# Mutating an antibody Fv against a Zunongwangia DUF86 protein

The starting design is an antibody Fv that sits, mainly through its heavy-chain loops, on a largely helical surface of a DUF86 domain-containing protein from unclassified Zunongwangia. All structures and changes in binding described here are computed, not measured.

Target: MKNSLGYIQDMLEHISYIKDFLFDVSEEELSKNKEKEFAIIRSFEVIGEAGKKVDKHLKLKYPGIPWRKMAGFRDILIHDYDRVITEILWITATKELPPLKAQLLQIIEDES

Starting design: VH: QVQLTESGPGLVAPSQSLSITCTVSGFLLKLSDIHWVRQPPGKGLEWLVVIFQRGRPAYNSALKSRLSISKDNSKSQVFLKMNSLQTDDTAMYYCARPEIKPYWGQGTTLTVSS VL: DIELTQSPATLSVTPGDSVSLSCRASQSVDDKLHWYQQKSHESPRLLIKYATTLESGIPSRFSGSGSGTDFTLSINSVETEDFGMYFCQQSYSYPHTFGGGTKLEIK

A model of the two together, with the target as the first chain:
Amino acid sequence: MKNSLGYIQDMLEHISYIKDFLFDVSEEELSKNKEKEFAIIRSFEVIGEAGKKVDKHLKLKYPGIPWRKMAGFRDILIHDYDRVITEILWITATKELPPLKAQLLQIIEDES
Amino acid sequence: QVQLTESGPGLVAPSQSLSITCTVSGFLLKLSDIHWVRQPPGKGLEWLVVIFQRGRPAYNSALKSRLSISKDNSKSQVFLKMNSLQTDDTAMYYCARPEIKPYWGQGTTLTVSS
Amino acid sequence: DIELTQSPATLSVTPGDSVSLSCRASQSVDDKLHWYQQKSHESPRLLIKYATTLESGIPSRFSGSGSGTDFTLSINSVETEDFGMYFCQQSYSYPHTFGGGTKLEIK
């Protein structure tokens, strides 16, 4: 059975996959590469799913992390896929993931 | 507590190769990017290389042909190699984790001299 | 490579003075500009990240401003512990680069 820190490590691993997929990649290049888009979508789904499994008490300890927003984004990717566009993926990956990564790593350091 | 510790040969002859190890503790190397920076005596800081969490490197353009970097997550170690050393490679060499809460090692001195 | 030019090279002040250090980038680095302090025989210490964000544990007399190509580190009422070297560093593109440094010394 995986604990909350294990789910947080899964989130960090998939953030790292997205970072690697986008290394030296422009938004325009991403829009022309369905393989990368699908890979990034899958990693966002894992990030949201793992985030949902983190214990409620730990989430309350770190209220600055957008736990509900991540779960909501996952739900859109799964259930409303025809509204997913490259711009949304790009903004989420380049603007929202870096501060999220920092906050998740802080949890690992604080709770270990 | 987070700690990074550099270890290297100290003194090396010109034209030889350098191997420096950064050993980390207090955090998971597999979740982190590690950078190398050097500082010649009395001079400024020069960024050398990063090894990303997943193992991809990015190198200083001027030094790319002489540098290589690797890591072993199970040993919590990052390995920096530099070939064809010259006297102007004499410097303090630091490894660092600059993101989240930034931590720098205390550095290890390399002297390149005949 | 993005070149960072720091000025002045040396700044001589009396404790209690307020000072500003300049860093100019050869091209825009957005807000990906960071400020480090380095005292003799020590590793660099991050003061300001992303141009304006004070790092945890750094005294509030330090502040950063600017974006794009022109950046400033300000120290309000310099204390004796503040003397040393100050470097700017960009993380906008690889290779990352440092400025040449400003030495803050007692007058």

Numbering is sequential along each chain rather than by an antibody scheme. Binder residues are marked heavy or light.

In CDR-H1, heavy L31 rests on target Q9, L12 and L105, and heavy D33 forms a salt bridge with target K19. In CDR-H2, heavy F52 covers target K19 and F23, heavy Q53 hydrogen-bonds to target K101, and heavy R54 and R56 pair with target D20. In CDR-H3, heavy R97 pairs with target E109 and heavy E99 with target K101, while heavy I100 lies against target A102, L105 and Q106. Light Y94 meets target F23.

## 1. Heavy D33S + heavy F52P + light Y94I

For this mutant, the predicted binding verdict is strongly unfavorable. Serine removes the charge that pairs with target K19, while proline and isoleucine replace the rings around target F23. No reliable pose emerges, so these losses are only plausible causes.

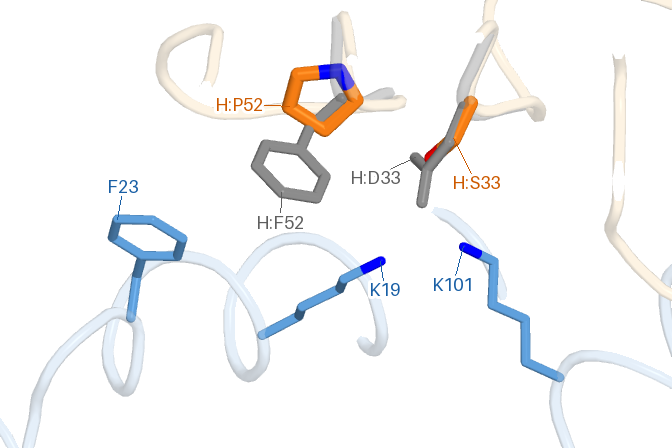
Heavy F52P and D33S are laid onto the parent pose near target K19, F23 and K101, with old side chains gray, new ones orange and target residues blue. In every panel, a dashed line is a polar contact in that particular model; some don't hold up in repeat predictions, and the text doesn't count them.

## 2. Heavy F27Y + L28W + E99T + I100M

This mutant looks like a far worse binder than the parent sequence in the prediction, and its placement is uncertain. Heavy F27 and L28 only graze the target in the parent. Losing the salt bridge from heavy E99 to target K101 may matter, as may the added bulk in CDR-H1.

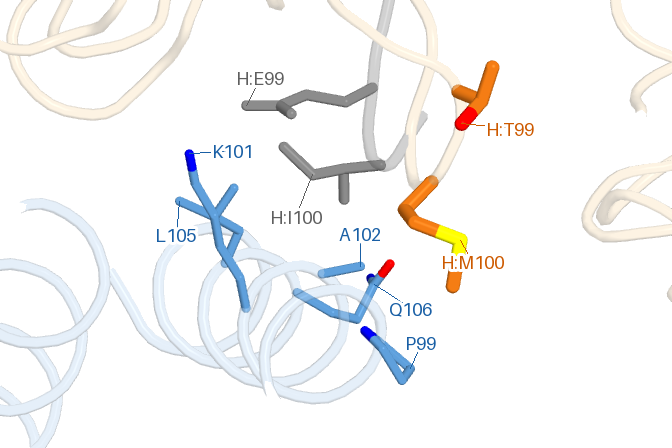
Heavy I100M and E99T appear with target K101, A102, L105 and Q106.

## 3. Heavy L31M + R54L + R56K + E99W

Predicted affinity declines steeply from the parent sequence. The arginines facing target D20 are replaced, along with the glutamate facing target K101 and the leucine on target L12 and L105. Disrupted charge pairing is a reasonable inference, though the new contacts cannot be assigned.

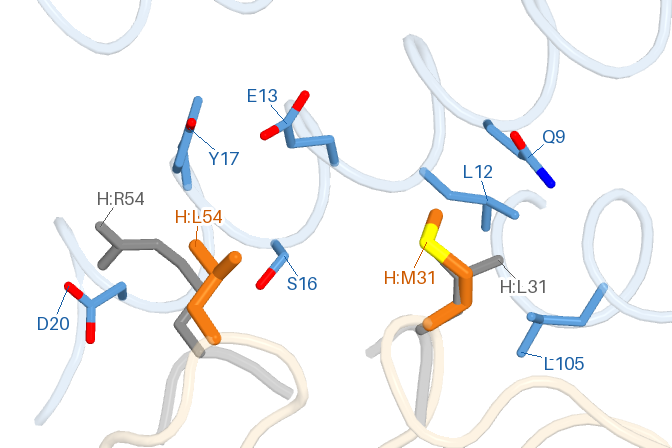
Heavy L31M and R54L appear with target L12, S16, Y17, D20 and L105.

## 4. Heavy L31V + F52Y + R97Y

Once these mutations are introduced, the Fv is predicted to bind much more weakly. Valine shortens the reach toward target L105, heavy Y52 adds a hydroxyl, and heavy Y97 cannot form a salt bridge with target E109. The pose is unresolved and the effects cannot be separated.

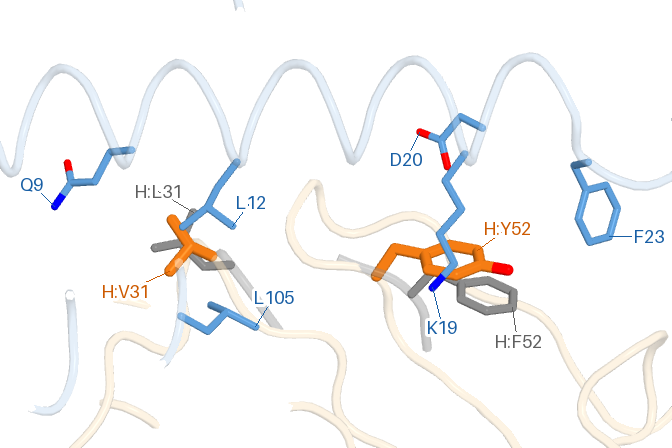
Heavy L31V and F52Y appear with target L12, K19, F23 and L105.

## 5. Heavy F27Y + L28F + L31M + F52W

With these mutations, binding is expected to be compromised. Larger or longer side chains enter CDR-H1 and replace the phenylalanine on target K19 and F23. Crowding is possible, but there is no dependable pose to show it.

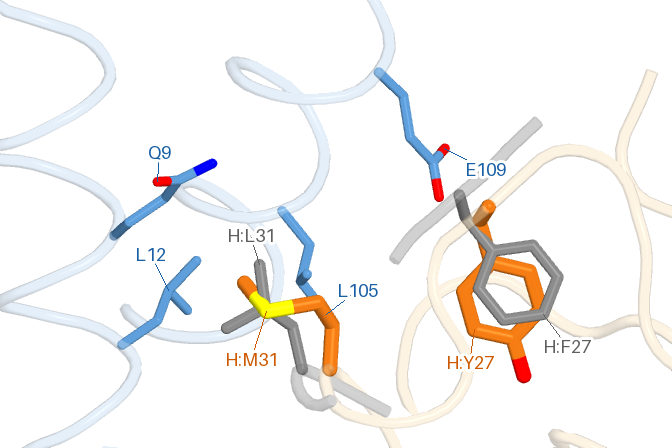
Heavy L31M and F27Y appear with target Q9, L12, L105 and E109.

## 6. Heavy I100G

The affinity of heavy I100G is estimated to be higher than that of the parent sequence. Isoleucine presses against target A102, L105 and Q106, whereas glycine only brushes A102 and L105. Heavy R54 also loses its salt bridge to target D20.

These losses do not explain the gain. Glycine may relieve crowding against the helix or let CDR-H3 adopt an easier backbone shape. This mutant becomes the parent sequence.

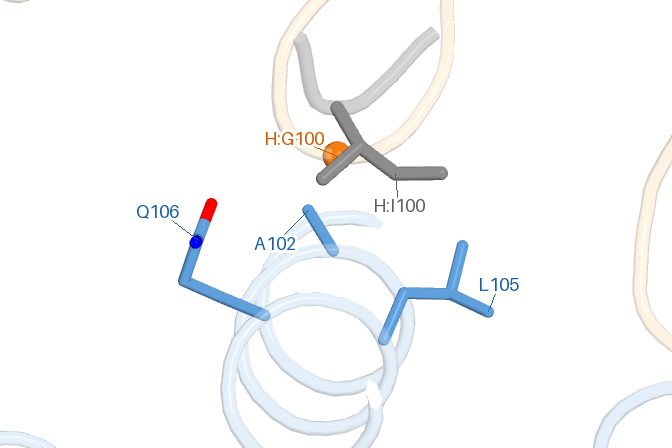
Heavy I100G appears with target A102, L105 and Q106.

## 7. Heavy F27W + heavy G100E + light D30E

The computed verdict on binding is strongly unfavorable. Heavy E100 brings bulk and charge to a position facing the nonpolar target A102 and L105. Light E30 lengthens the acid that pairs with target K95, and heavy W27 enlarges a ring near target E109. Any could contribute, and the mutant has no settled pose.

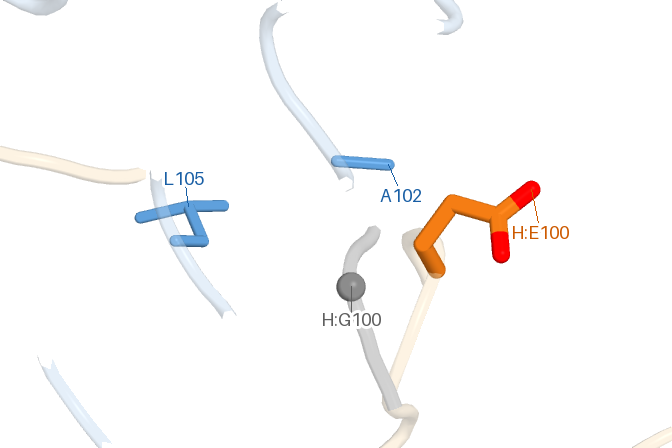
Heavy G100E appears with target A102 and L105.

## 8. Heavy R56H

Heavy R56H is modelled as a worse binder than the parent sequence. Arginine both pairs with target D20 and lies against target F23, while the shorter, mostly neutral histidine only skims D20. Heavy R54 regains its salt bridge to that aspartate, apparently without making up the loss.

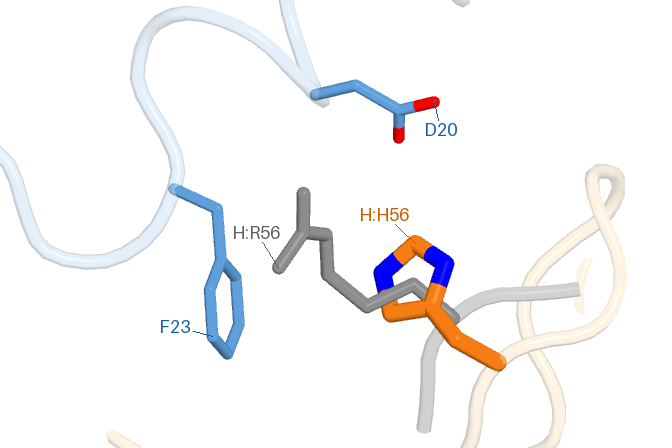
Heavy R56H appears with target D20 and F23.

## 9. Heavy R56K

Heavy R56K brings a decline in predicted affinity. Lysine keeps the contact with target F23 but loses the salt bridge to target D20, which heavy R54 again takes up. Together with the histidine result, this suggests that the site suits arginine's reach and flat guanidinium group, and that positive charge alone is insufficient.

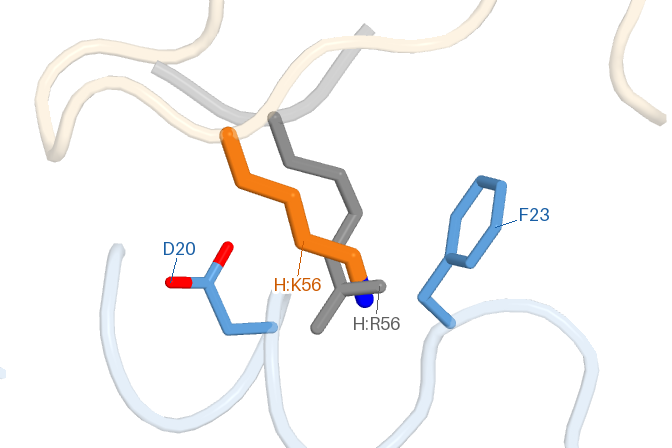
Heavy R56K appears with target D20 and F23.

## 10. Heavy S32Y + heavy P57T + light S91D

With these mutations in place, the Fv becomes a tighter binder in the prediction. Heavy S32 has no stable target contact, but tyrosine reaches the helix, resting on target L105 and hydrogen-bonding to target E109. A ring tipped with a hydroxyl suits these neighboring nonpolar and acidic residues.

Heavy position 57 still grazes target F23, and light position 91 still makes no lasting contact. A salt bridge from heavy D33 to target K101 disappears, as does a like-charge approach between light K32 and target K95. Tyrosine is the likeliest contributor, though it is not tested alone. All three mutations are carried forward.

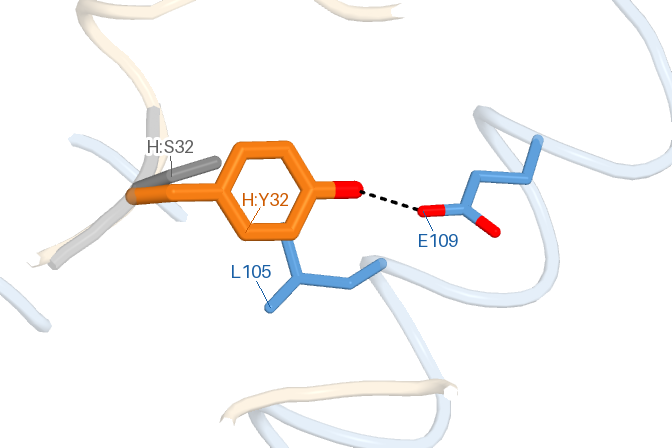
Heavy S32Y appears with target L105 and E109.

## 11. Heavy L31V + R54N + R56K + R97D

These mutations are expected to compromise binding severely. The arginines paired with target D20 are replaced, heavy L31 is shortened, and heavy D97 puts an acid where arginine pairs with target E109. Lost salt bridges and repulsion are plausible, although the Fv cannot be placed reliably.

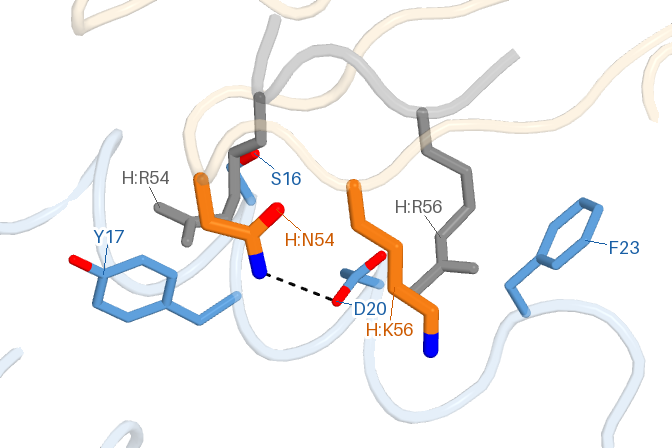
Heavy R54N and R56K appear with target S16, Y17, D20 and F23.

## 12. Heavy Y32L + D33Q + Q53Y + R97P

This mutant's affinity is estimated to be far below that of the parent sequence. It replaces side chains that hydrogen-bond to target E109 and K101 and removes charges that pair with target K19 and E109. Proline may also distort the base of CDR-H3, but the bound arrangement is uncertain.

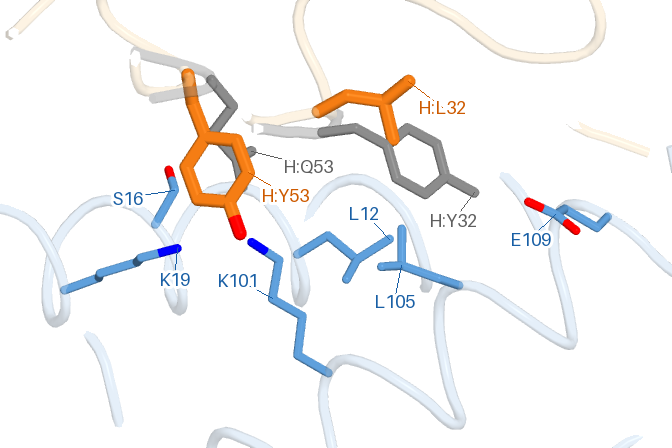
Heavy Q53Y and Y32L are laid onto the parent pose near target S16, K101, L105 and E109.

## 13. Heavy Y32T + heavy R56D + heavy K101L + light Y50W

Here the predicted binding verdict is strongly unfavorable. Threonine lacks tyrosine's reach toward target L105 and E109, and heavy D56 probably repels target D20. Heavy K101 and light Y50 make only glancing contacts in the parent. No trustworthy pose is available to check this reading.

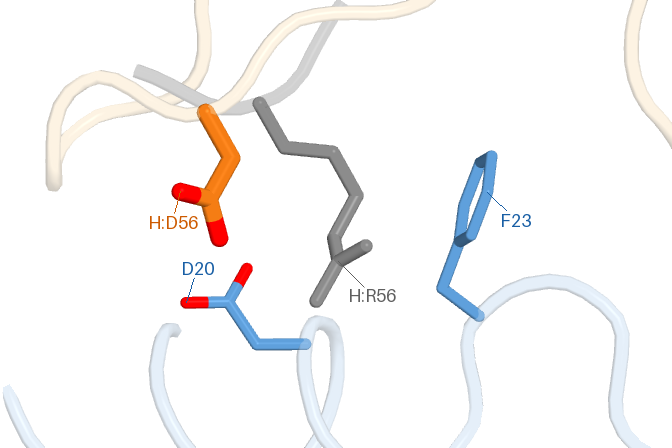
Heavy R56D appears with target D20 and F23.

## 14. Heavy L28S + heavy F52M + heavy P98G + light D31N

As modelled, this mutant looks like a far better binder than the parent sequence. Heavy M52 covers target K19 and F23 as phenylalanine does, but with a flexible side chain. Heavy S28 gives up a faint contact with target Q9, and heavy position 98 and light position 31 have no persistent contact before or after.

Elsewhere, heavy L31 settles onto target L105 and heavy R56 fits more closely against target D20. The loops may therefore be seating better, though no single mutation can be credited. All four enter the parent sequence.

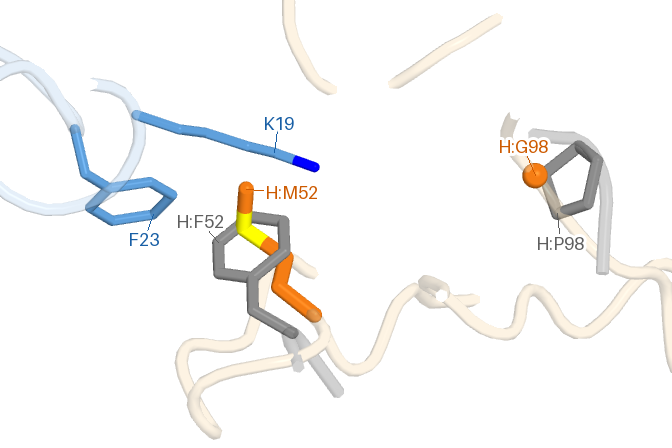
Heavy F52M and P98G appear with target K19 and F23.

## 15. Heavy F27D + heavy R54L + light D30N

Computed affinity falls sharply from the parent sequence. Light N30 loses the salt bridge to target K95, and heavy D27 loses a slight contact with target E109. Heavy L54 stays on target Y17 and D20 but leaves target S16.

Heavy Q53 also loses its packing against target S16, and heavy M52 against target K19, although heavy L31 gains target L12. The pattern suggests a loosened CDR-H2 on top of the lost charge pair.

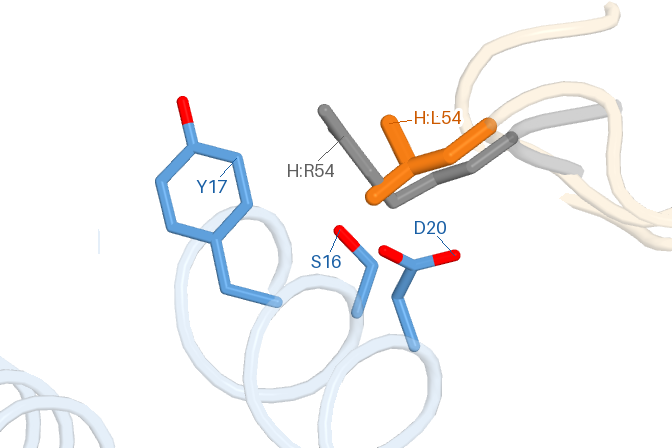
Heavy R54L appears with target S16, Y17 and D20.

## 16. Heavy T57P + heavy G98P + light N31D

Once these starting residues are restored, the Fv is predicted to bind more weakly. Their own contacts remain marginal or absent. However, heavy L31 loses its packing against target L105, heavy R56 its packing against target D20, and heavy E99 a salt bridge to target K19, while heavy K101 gains a backbone hydrogen bond to target E109. The effect appears indirect, perhaps through prolines restricting loop shape.

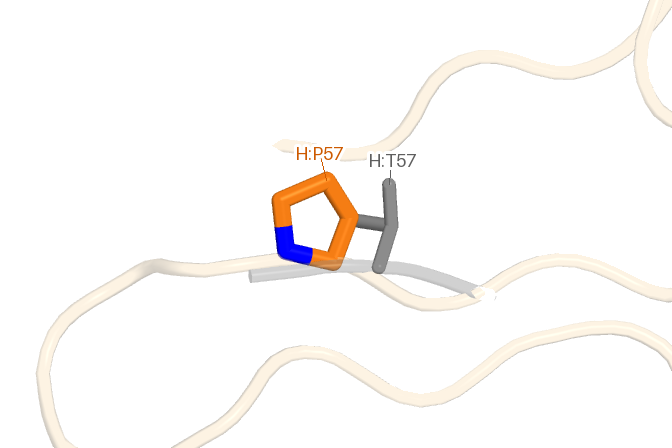
Heavy T57P appears with no target residue close enough to be drawn.

## 17. Heavy M52K + Q53S + R56K

These mutations are predicted to impair binding greatly. Heavy K52 puts a positive charge beside target K19 in place of methionine's nonpolar contact. The short heavy S53 loses the hydrogen bond to target K101, and heavy K56 touches target D20 without a salt bridge. Heavy L31 also slips from target L105. Repulsion and lost polar contacts probably act together.

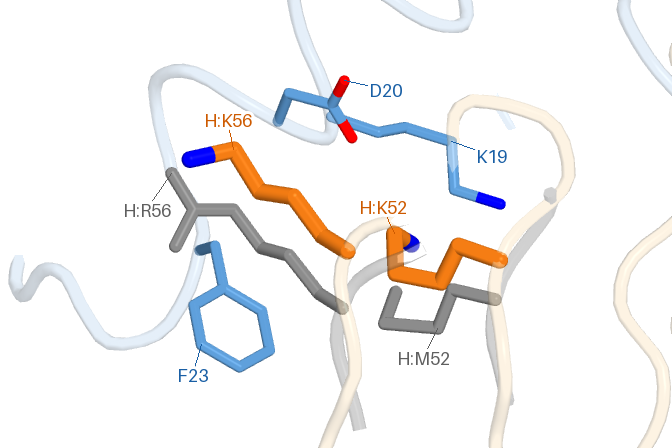
Heavy R56K and M52K appear with target K19, D20 and F23.

## Final design and what the target wants

The best design is mutant 14, which has a confidently modelled interface and is predicted to bind far better than the start. It carries heavy L28S + S32Y + F52M + P57T + P98G + I100G and light D31N + S91D.

Final design: VH: QVQLTESGPGLVAPSQSLSITCTVSGFSLKLYDIHWVRQPPGKGLEWLVVIMQRGRTAYNSALKSRLSISKDNSKSQVFLKMNSLQTDDTAMYYCARGEGKPYWGQGTTLTVSS VL: DIELTQSPATLSVTPGDSVSLSCRASQSVDNKLHWYQQKSHESPRLLIKYATTLESGIPSRFSGSGSGTDFTLSINSVETEDFGMYFCQQDYSYPHTFGGGTKLEIK

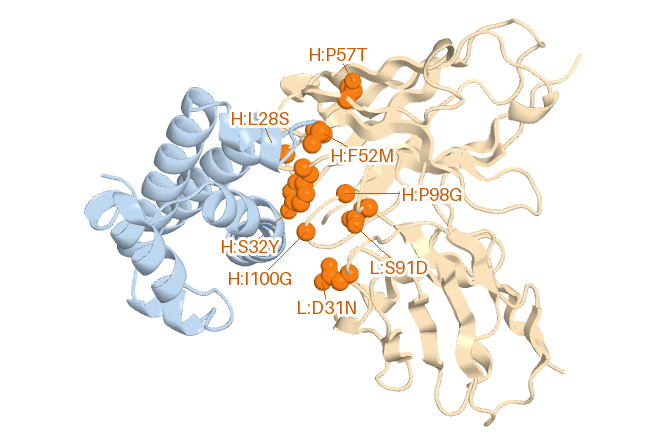
The final complex shows the target in pale blue and the binder in pale orange, with side chains that differ from the start as orange spheres.

The predictions favor nonpolar contact at target F23 and L105, surrounded by matched charges. Heavy M52, heavy R56 and light Y94 cover target F23. Heavy L31 and Y32 cover target L105, with the tyrosine also hydrogen-bonding to target E109. Acids at heavy 33, heavy 99 and light 30 meet the target lysines K19, K101 and K95, and arginines at heavy 56 and 97 meet target D20 and E109. Heavy Q53 hydrogen-bonds to target K101, while the long heavy R54 lies along target S16, Y17 and D20.

Single mutations support arginine over lysine or histidine at heavy 56, and glycine over isoleucine at heavy 100. The other preferences rest on combined mutations and are less certain. On that evidence, the predictions disfavor removing salt bridges, placing like charges opposite target K19, D20 or E109, adding bulk at heavy 27 and 28, and restoring prolines at heavy 57 and 98.